The starting design is a 64-residue helical minibinder that lays its second helix against a bacterial methylated-DNA--protein-cysteine methyltransferase, a DNA repair protein. Every structure and every change in binding described here comes from prediction, not measurement.

Target sequence: MILLQTKINSLIGDLYLVASEKGLKGVYWQKQPYQFHDYKNEKINYILSQTEKQLSEYFSGHRREFNLDLDIVGTPFQKKVWNQLLKIPYGTTFSYLEISKQIDNEKAFRAVGNANGKNPFSIIIPCHRVIASDGSLGGYAGGVDRKIKLLNLEKNRACL

Starting binder: SREIMEEFRRRKREILEEARRIMAYKARNEGVSEKVARERVEDVEAVLAEAEYNLEERLKEMEQ

In silico complex, binder last:
Amino acid sequence: MILLQTKINSLIGDLYLVASEKGLKGVYWQKQPYQFHDYKNEKINYILSQTEKQLSEYFSGHRREFNLDLDIVGTPFQKKVWNQLLKIPYGTTFSYLEISKQIDNEKAFRAVGNANGKNPFSIIIPCHRVIASDGSLGGYAGGVDRKIKLLNLEKNRACL
Amino acid sequence: SREIMEEFRRRKREILEEARRIMAYKARNEGVSEKVARERVEDVEAVLAEAEYNLEERLKEMEQ
């Protein structure tokens, strides 16, 4: 299975999209160890172009939810956490503890944090919407500055 | 199976007991704060909780 990446620009930094013919494999804030997309594979080209289009719509404030074919690879626990993240509404936040309660494992909130940080789909699976119970931001794969910018973007548009 | 999960849970308890003992020693003798010591044990517990969940799910899949 061939993995190809493309770089897109966003108002808060470059994103690296990774796909195979099975679907989107990841959205990252750093370049990945894959060949760049060469436009010869029509199926991968379509997947990457749809992802770019929807991210562009998200950043412009015209999209709140994504409709993409995600090829999610992870452990059963990681997938359980990531599926719960997908339910966090645009412009809102939950705590790591609240997510752990939703997966019926309240004592696992630190494990939830670990899984949240391993999210392979920045923005699309909204790990930026998870914060600590005390309101502090915790970590983010793209850095806390980008987490703040994503939360502010969504907060400013959620009232429209 | 049940036997595999029972063995995992037994080993998990042993690992956590040892982690708590080590971190208590470090807190008393090596300048590690009580907060840091608790956090290190919690980190170990988080890794084991995820491993336990994943093992149980794999065993359920094998029983289908």

At one end of the interface, binder E42 and D43 form salt bridges with target R110, and binder A46 sits against target R110 and A111. Further along, binder E50 meets target F77, while binder Y53 lies across target P76, F77 and K80. Binder N54 hydrogen-bonds to target T75 and the F77 backbone, and both it and binder E57 rest on target P76. This design is the first incumbent, the best so far, on which each candidate is built and against which it is judged.

## Candidate 1: E42V+Y53F

E42V+Y53F is worth a look, because it leaves predicted binding about where it was. Valine gives up the salt bridge but still touches target R110, and phenylalanine covers target P76, F77 and K80 just as tyrosine does. Neither that salt bridge nor the tyrosine hydroxyl seems essential. The starting design remains the incumbent.

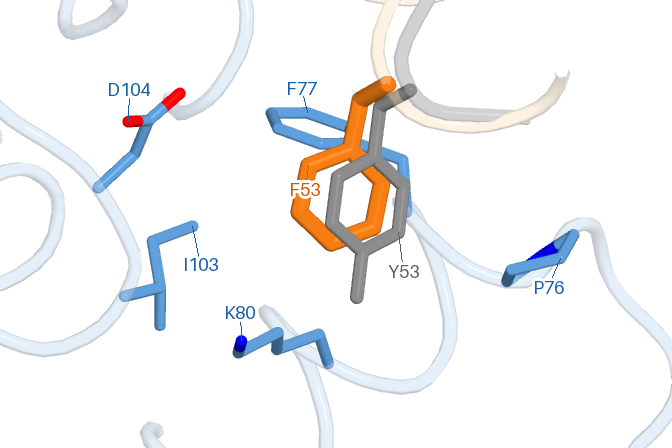
Y53F near target P76, F77 and K80, with the old side chain gray, the new one orange and target residues blue. The close-ups each come from a single predicted structure, whose polar contacts are dashed; the discussion ignores those that don't recur across predictions.

## Candidate 2: E50F+Y53P

If E50F+Y53P is introduced, binding is expected to weaken. Both original side chains touch target F77, and the variant cannot be placed reliably, so its contacts are unknown. Proline removes the aromatic ring and tends to disrupt a helix, which makes it a natural suspect, though the bulkier F50 may contribute. Neither edit is kept.

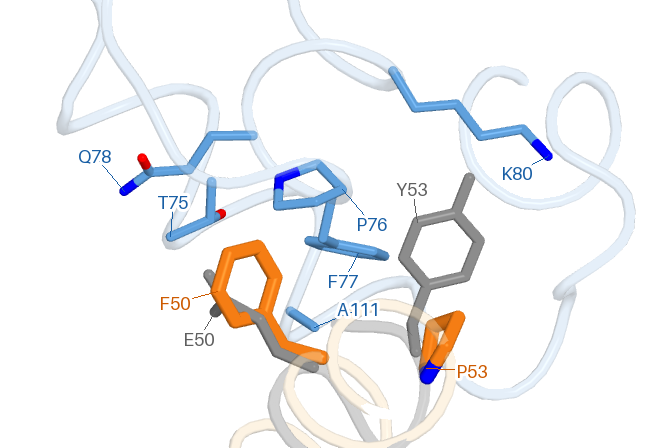
E50F+Y53P laid onto the incumbent's pose, near target P76, F77 and K80.

## Candidate 3: E42L+E57Q

Introduced into this binder, E42L+E57Q is a neutral change for predicted binding. Leucine stays against target R110 without the charge pairing, and binder E39 picks up a salt bridge to that arginine, perhaps compensating. Glutamine keeps the contact with target P76, suggesting that position 57 does not need a negative charge. The incumbent stands.

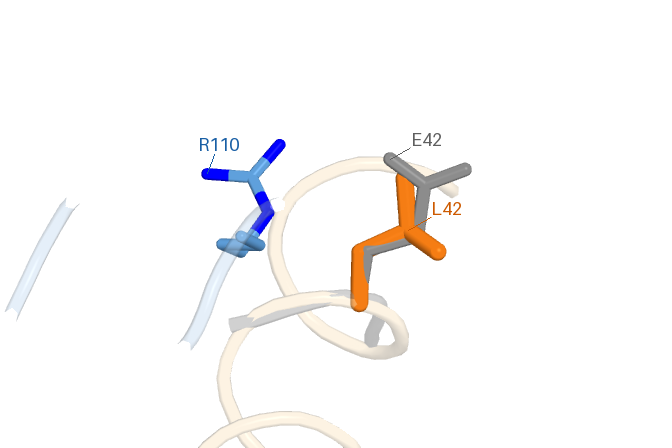
E42L beside target R110.

## Candidate 4: Y53M+N54L

With Y53M+N54L in place, the binder is predicted to underperform the incumbent. Methionine replaces the flat ring over target P76, F77 and K80 with a flexible chain, and a leucine side chain cannot make asparagine's hydrogen bonds to target T75 and the F77 backbone. Either loss could matter, but no trustworthy pose emerges to help separate them. Both edits are dropped.

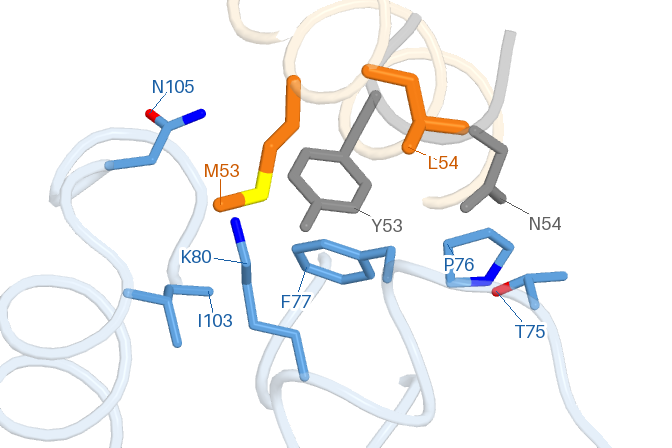
Y53M+N54L near target T75, P76, F77 and K80.

## Candidate 5: I15L+A46D

I15L+A46D deserves attention, because it impairs computed binding. Binder I15 lies in the first helix with no lasting target contact, whereas A46 tucks against target R110 and A111. The variant's placement is uncertain, but a larger, charged group plausibly fits poorly where that methyl sits, even beside an arginine. An effect of I15L cannot be excluded, and the pair is set aside.

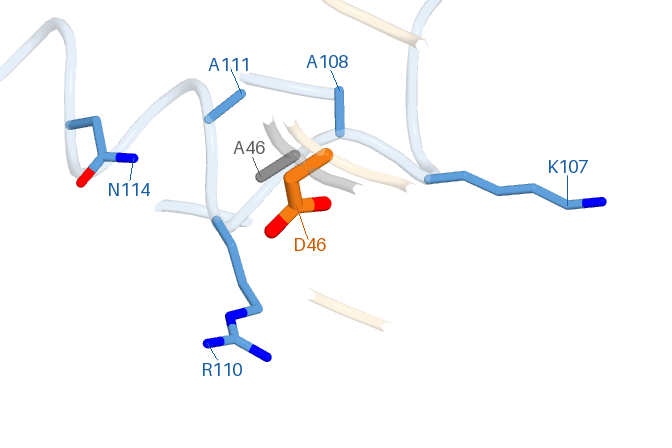
A46D among target A108, R110, A111 and N114.

## Candidate 6: Y53L+E57K

If the binder takes on Y53L+E57K, its hold on the target is predicted to loosen. The edits remove the ring spanning target P76, F77 and K80 and reverse a charge next to P76. With no dependable pose, lost aromatic packing and repulsion from nearby target lysines are both only possibilities. The incumbent is unchanged.

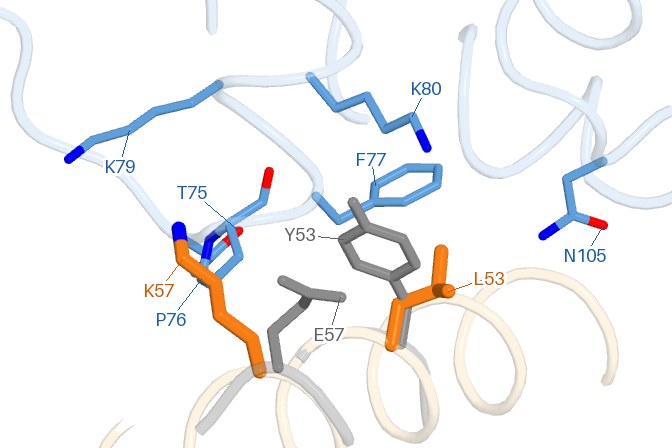
Y53L+E57K superimposed on the incumbent's pose, near target P76, F77, K79 and K80.

## Candidate 7: E42D+E50H

E42D+E50H is a setback for modelled binding. Aspartate shortens the acid that reaches target R110, and histidine puts a rigid ring where glutamate lies against target F77. The variant settles into no convincing arrangement on the target, so contacts cannot tell us which edit is responsible. Neither goes forward.

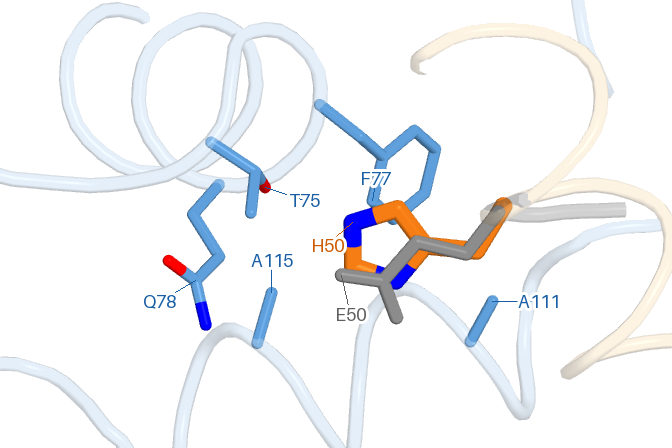
E50H laid onto the incumbent's pose, near target F77, Q78 and A111.

## Candidate 8: E17R+E42M

With E17R+E42M in place, the binder is predicted to outbind the incumbent. Methionine forfeits the salt bridge, stays against target R110 and also reaches target F109. A long, flexible, nonpolar chain should suit an aromatic ring and the aliphatic stem of an arginine, and neither valine nor leucine makes that F109 contact. Binder position 17 has no persistent target contact before or after, though an indirect contribution is possible. Both edits pass into the new incumbent.

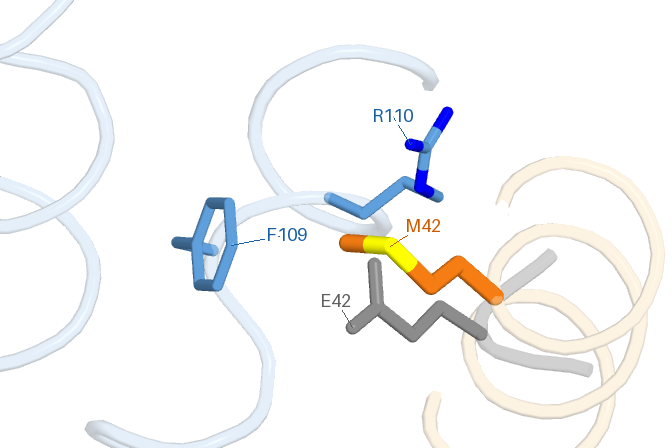
E42M beside target F109 and R110.

## Candidate 9: A49I+R58Y

A49I+R58Y merits a look, because it greatly improves predicted binding. Binder A49 only grazes target A108, whereas isoleucine sits against both K107 and A108 in that target loop. Binder R58 has no stable partner on the target, whereas tyrosine rests on target P76, a familiar pairing of aromatic and proline rings. Both edits extend the packed surface, so neither can claim the gain alone. They join E17R+E42M in the incumbent.

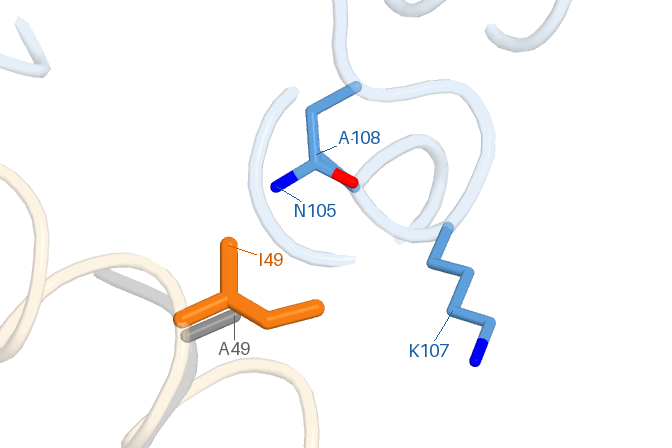
A49I near target N105, K107 and A108.

## Candidate 10: E45T+E50R

If E45T+E50R is introduced, binding is expected to weaken sharply. Binder E45 only brushes target K107, while E50 lies on target F77 in the middle of the interface. Removing these acids and adding a long cation may be costly against a site bearing lysines and arginine, although the variant's pose is too uncertain to confirm this. The incumbent holds.

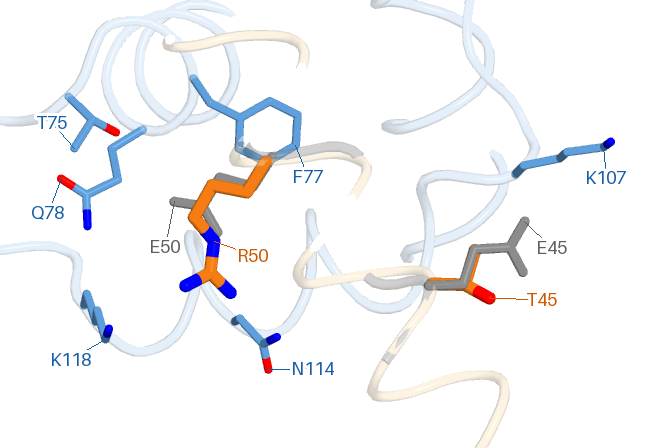
E45T+E50R overlaid on the incumbent's pose, near target F77, Q78 and K107.

## Candidate 11: E39D+Y53L

Introduced into this binder, E39D+Y53L is a large setback for predicted binding. Where binder E39 hardly reaches target R110, aspartate makes a salt bridge and a backbone hydrogen bond. Leucine, however, loses target P76 and K80, keeping F77 and picking up N105. Elsewhere, binder M42 loses target F109 and binder N54 comes off target P76. The ring at 53 may therefore help seat the whole helix. Neither edit is kept.

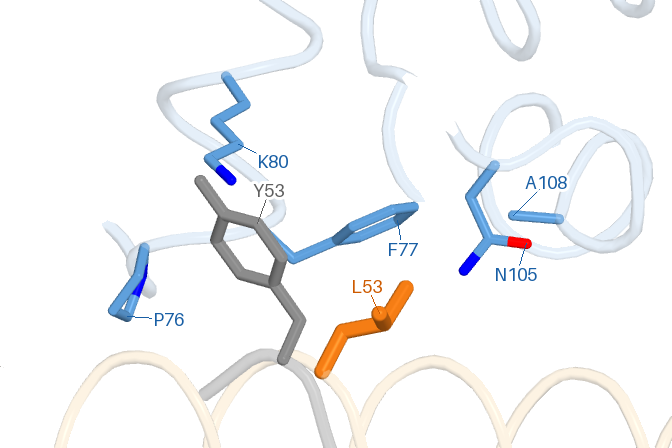
Y53L among target P76, F77, K80 and N105.

## Candidate 12: V32I+E39D

With V32I+E39D in place, the binder appears to match the incumbent in computed binding. Binder position 32, in a loop, makes no regular target contact with either side chain. Binder D39 again pairs with target R110, without evident benefit. Its apparent harmlessness here points to Y53L as the main liability in the previous candidate. The incumbent stays.

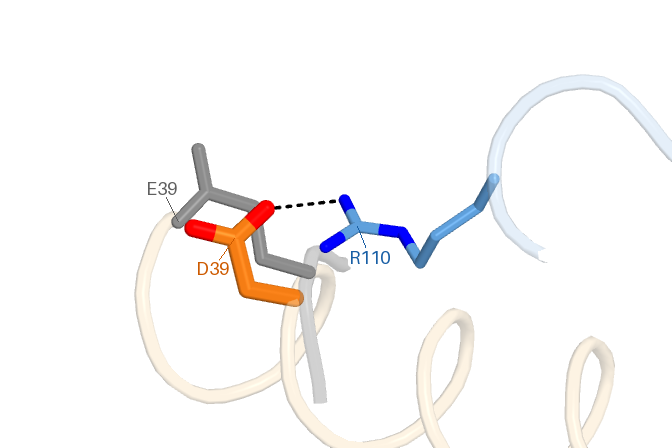
E39D beside target R110.

## Candidate 13: I49G+E50R

I49G+E50R is instructive, because it severely impairs predicted binding. Glycine removes the side chain lying on target K107 and A108 and is a poor helix former, while arginine again replaces the glutamate on target F77. No reliable pose results. Both candidates carrying E50R fare very badly, which casts suspicion on it without isolating it. Both edits are discarded.

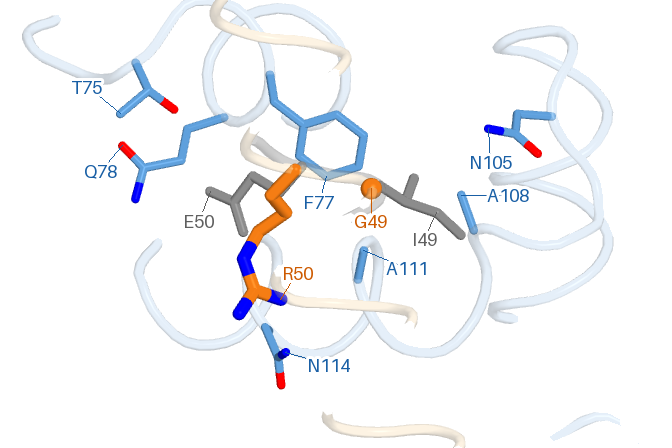
I49G+E50R laid onto the incumbent's pose, near target F77, N105 and A108.

## Candidate 14: A46D+E50H

If A46D+E50H goes into the binder, modelled binding falls steeply. Each edit has already appeared in a losing pair. Together they alter neighbouring helical turns, one facing target R110 and A111 and the other target F77. Crowding at the centre of the interface is a reasonable guess, but the variant cannot be positioned well enough to check. The incumbent is retained.

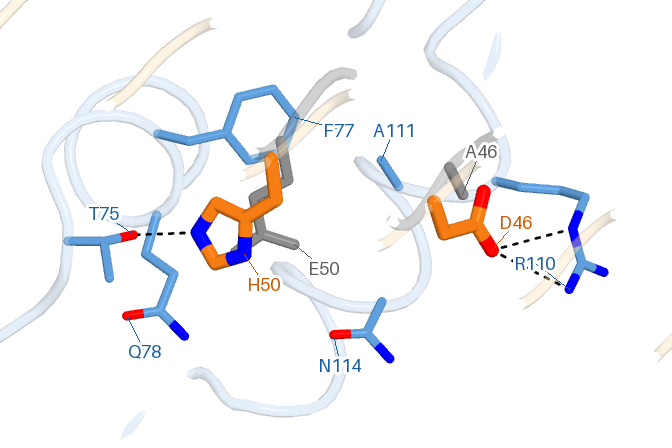
A46D+E50H near target F77, R110 and A111.

## Candidate 15: M42D+N54Q

M42D+N54Q is a major setback for predicted binding. Aspartate still touches target F109 and R110, so any advantage of methionine presumably lies in its nonpolar character as well as its reach. Glutamine, a methylene longer than asparagine, stays on target P76 but loses the hydrogen bond to the F77 backbone. Binder Y53 and Y58 both leave target P76, and Y53 gains a hydrogen bond to target N105, suggesting that this end of the helix shifts. Neither edit is adopted.

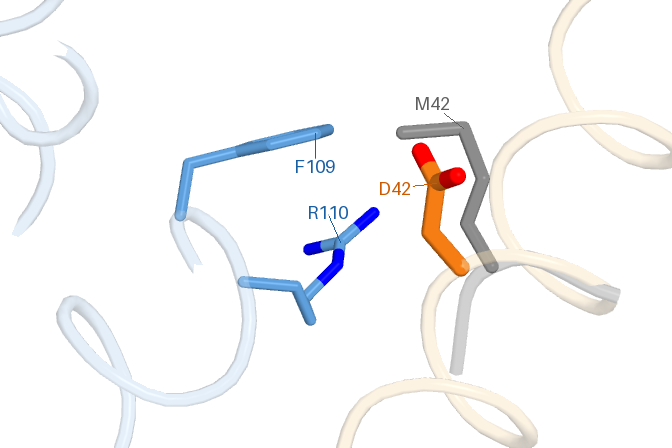
M42D beside target F109 and R110.

## Candidate 16: E39D+E45L

With E39D+E45L in place, the binder is predicted to be about level with the incumbent. Aspartate once more turns a glancing contact with target R110 into a salt bridge, here with a backbone hydrogen bond too. Leucine only skims target K107, as glutamate does. The added polar contacts bring no clear gain, perhaps because water competes for them, and the incumbent remains.

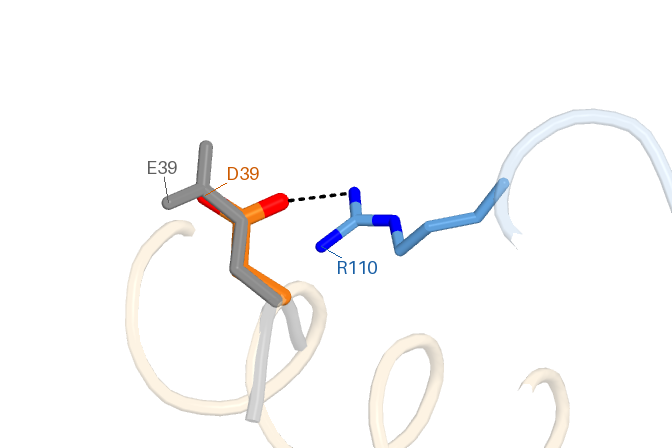
E39D with target R110.

## The best design and what the target wants

The best design is candidate 9, which carries E17R+E42M+A49I+R58Y relative to the start. It is predicted to bind far better than the starting design, and its interface is modelled with confidence.

Final binder: SREIMEEFRRRKREILREARRIMAYKARNEGVSEKVARERVMDVEAVLIEAEYNLEEYLKEMEQ

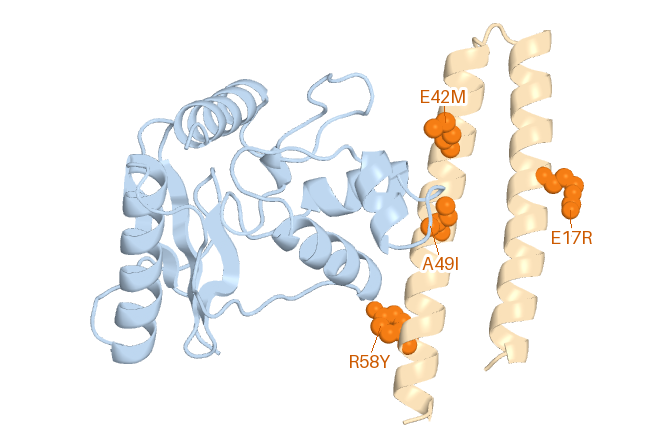
The whole final complex, with the target pale blue, the binder pale orange and the side chains that differ from the start as orange spheres.

The predictions favor an unbroken helix with close packing from target F109 and R110 across to P76 and F77. At the first end, they favor methionine at binder position 42, a small alanine at 46 against target R110 and A111, and isoleucine at 49 against target K107 and A108. Binder D43 keeps its salt bridge to target R110, though it is never varied. At the other end, they favor binder E50 on target F77, an aromatic ring at 53, asparagine at 54 for the hydrogen bond to the target backbone, and tyrosine at 58 on target P76. Glutamate or glutamine serves at 57.

They disfavor designs with aspartate at binder position 42 or 46, glycine at 49, a ring or arginine at 50, a nonaromatic residue at 53, leucine or glutamine at 54, or lysine at 57. Since all edits come in pairs, each of these preferences is an inference. Overall, the predicted gains accompany added nonpolar contact around a preserved centre, while an extra salt bridge to target R110 earns little.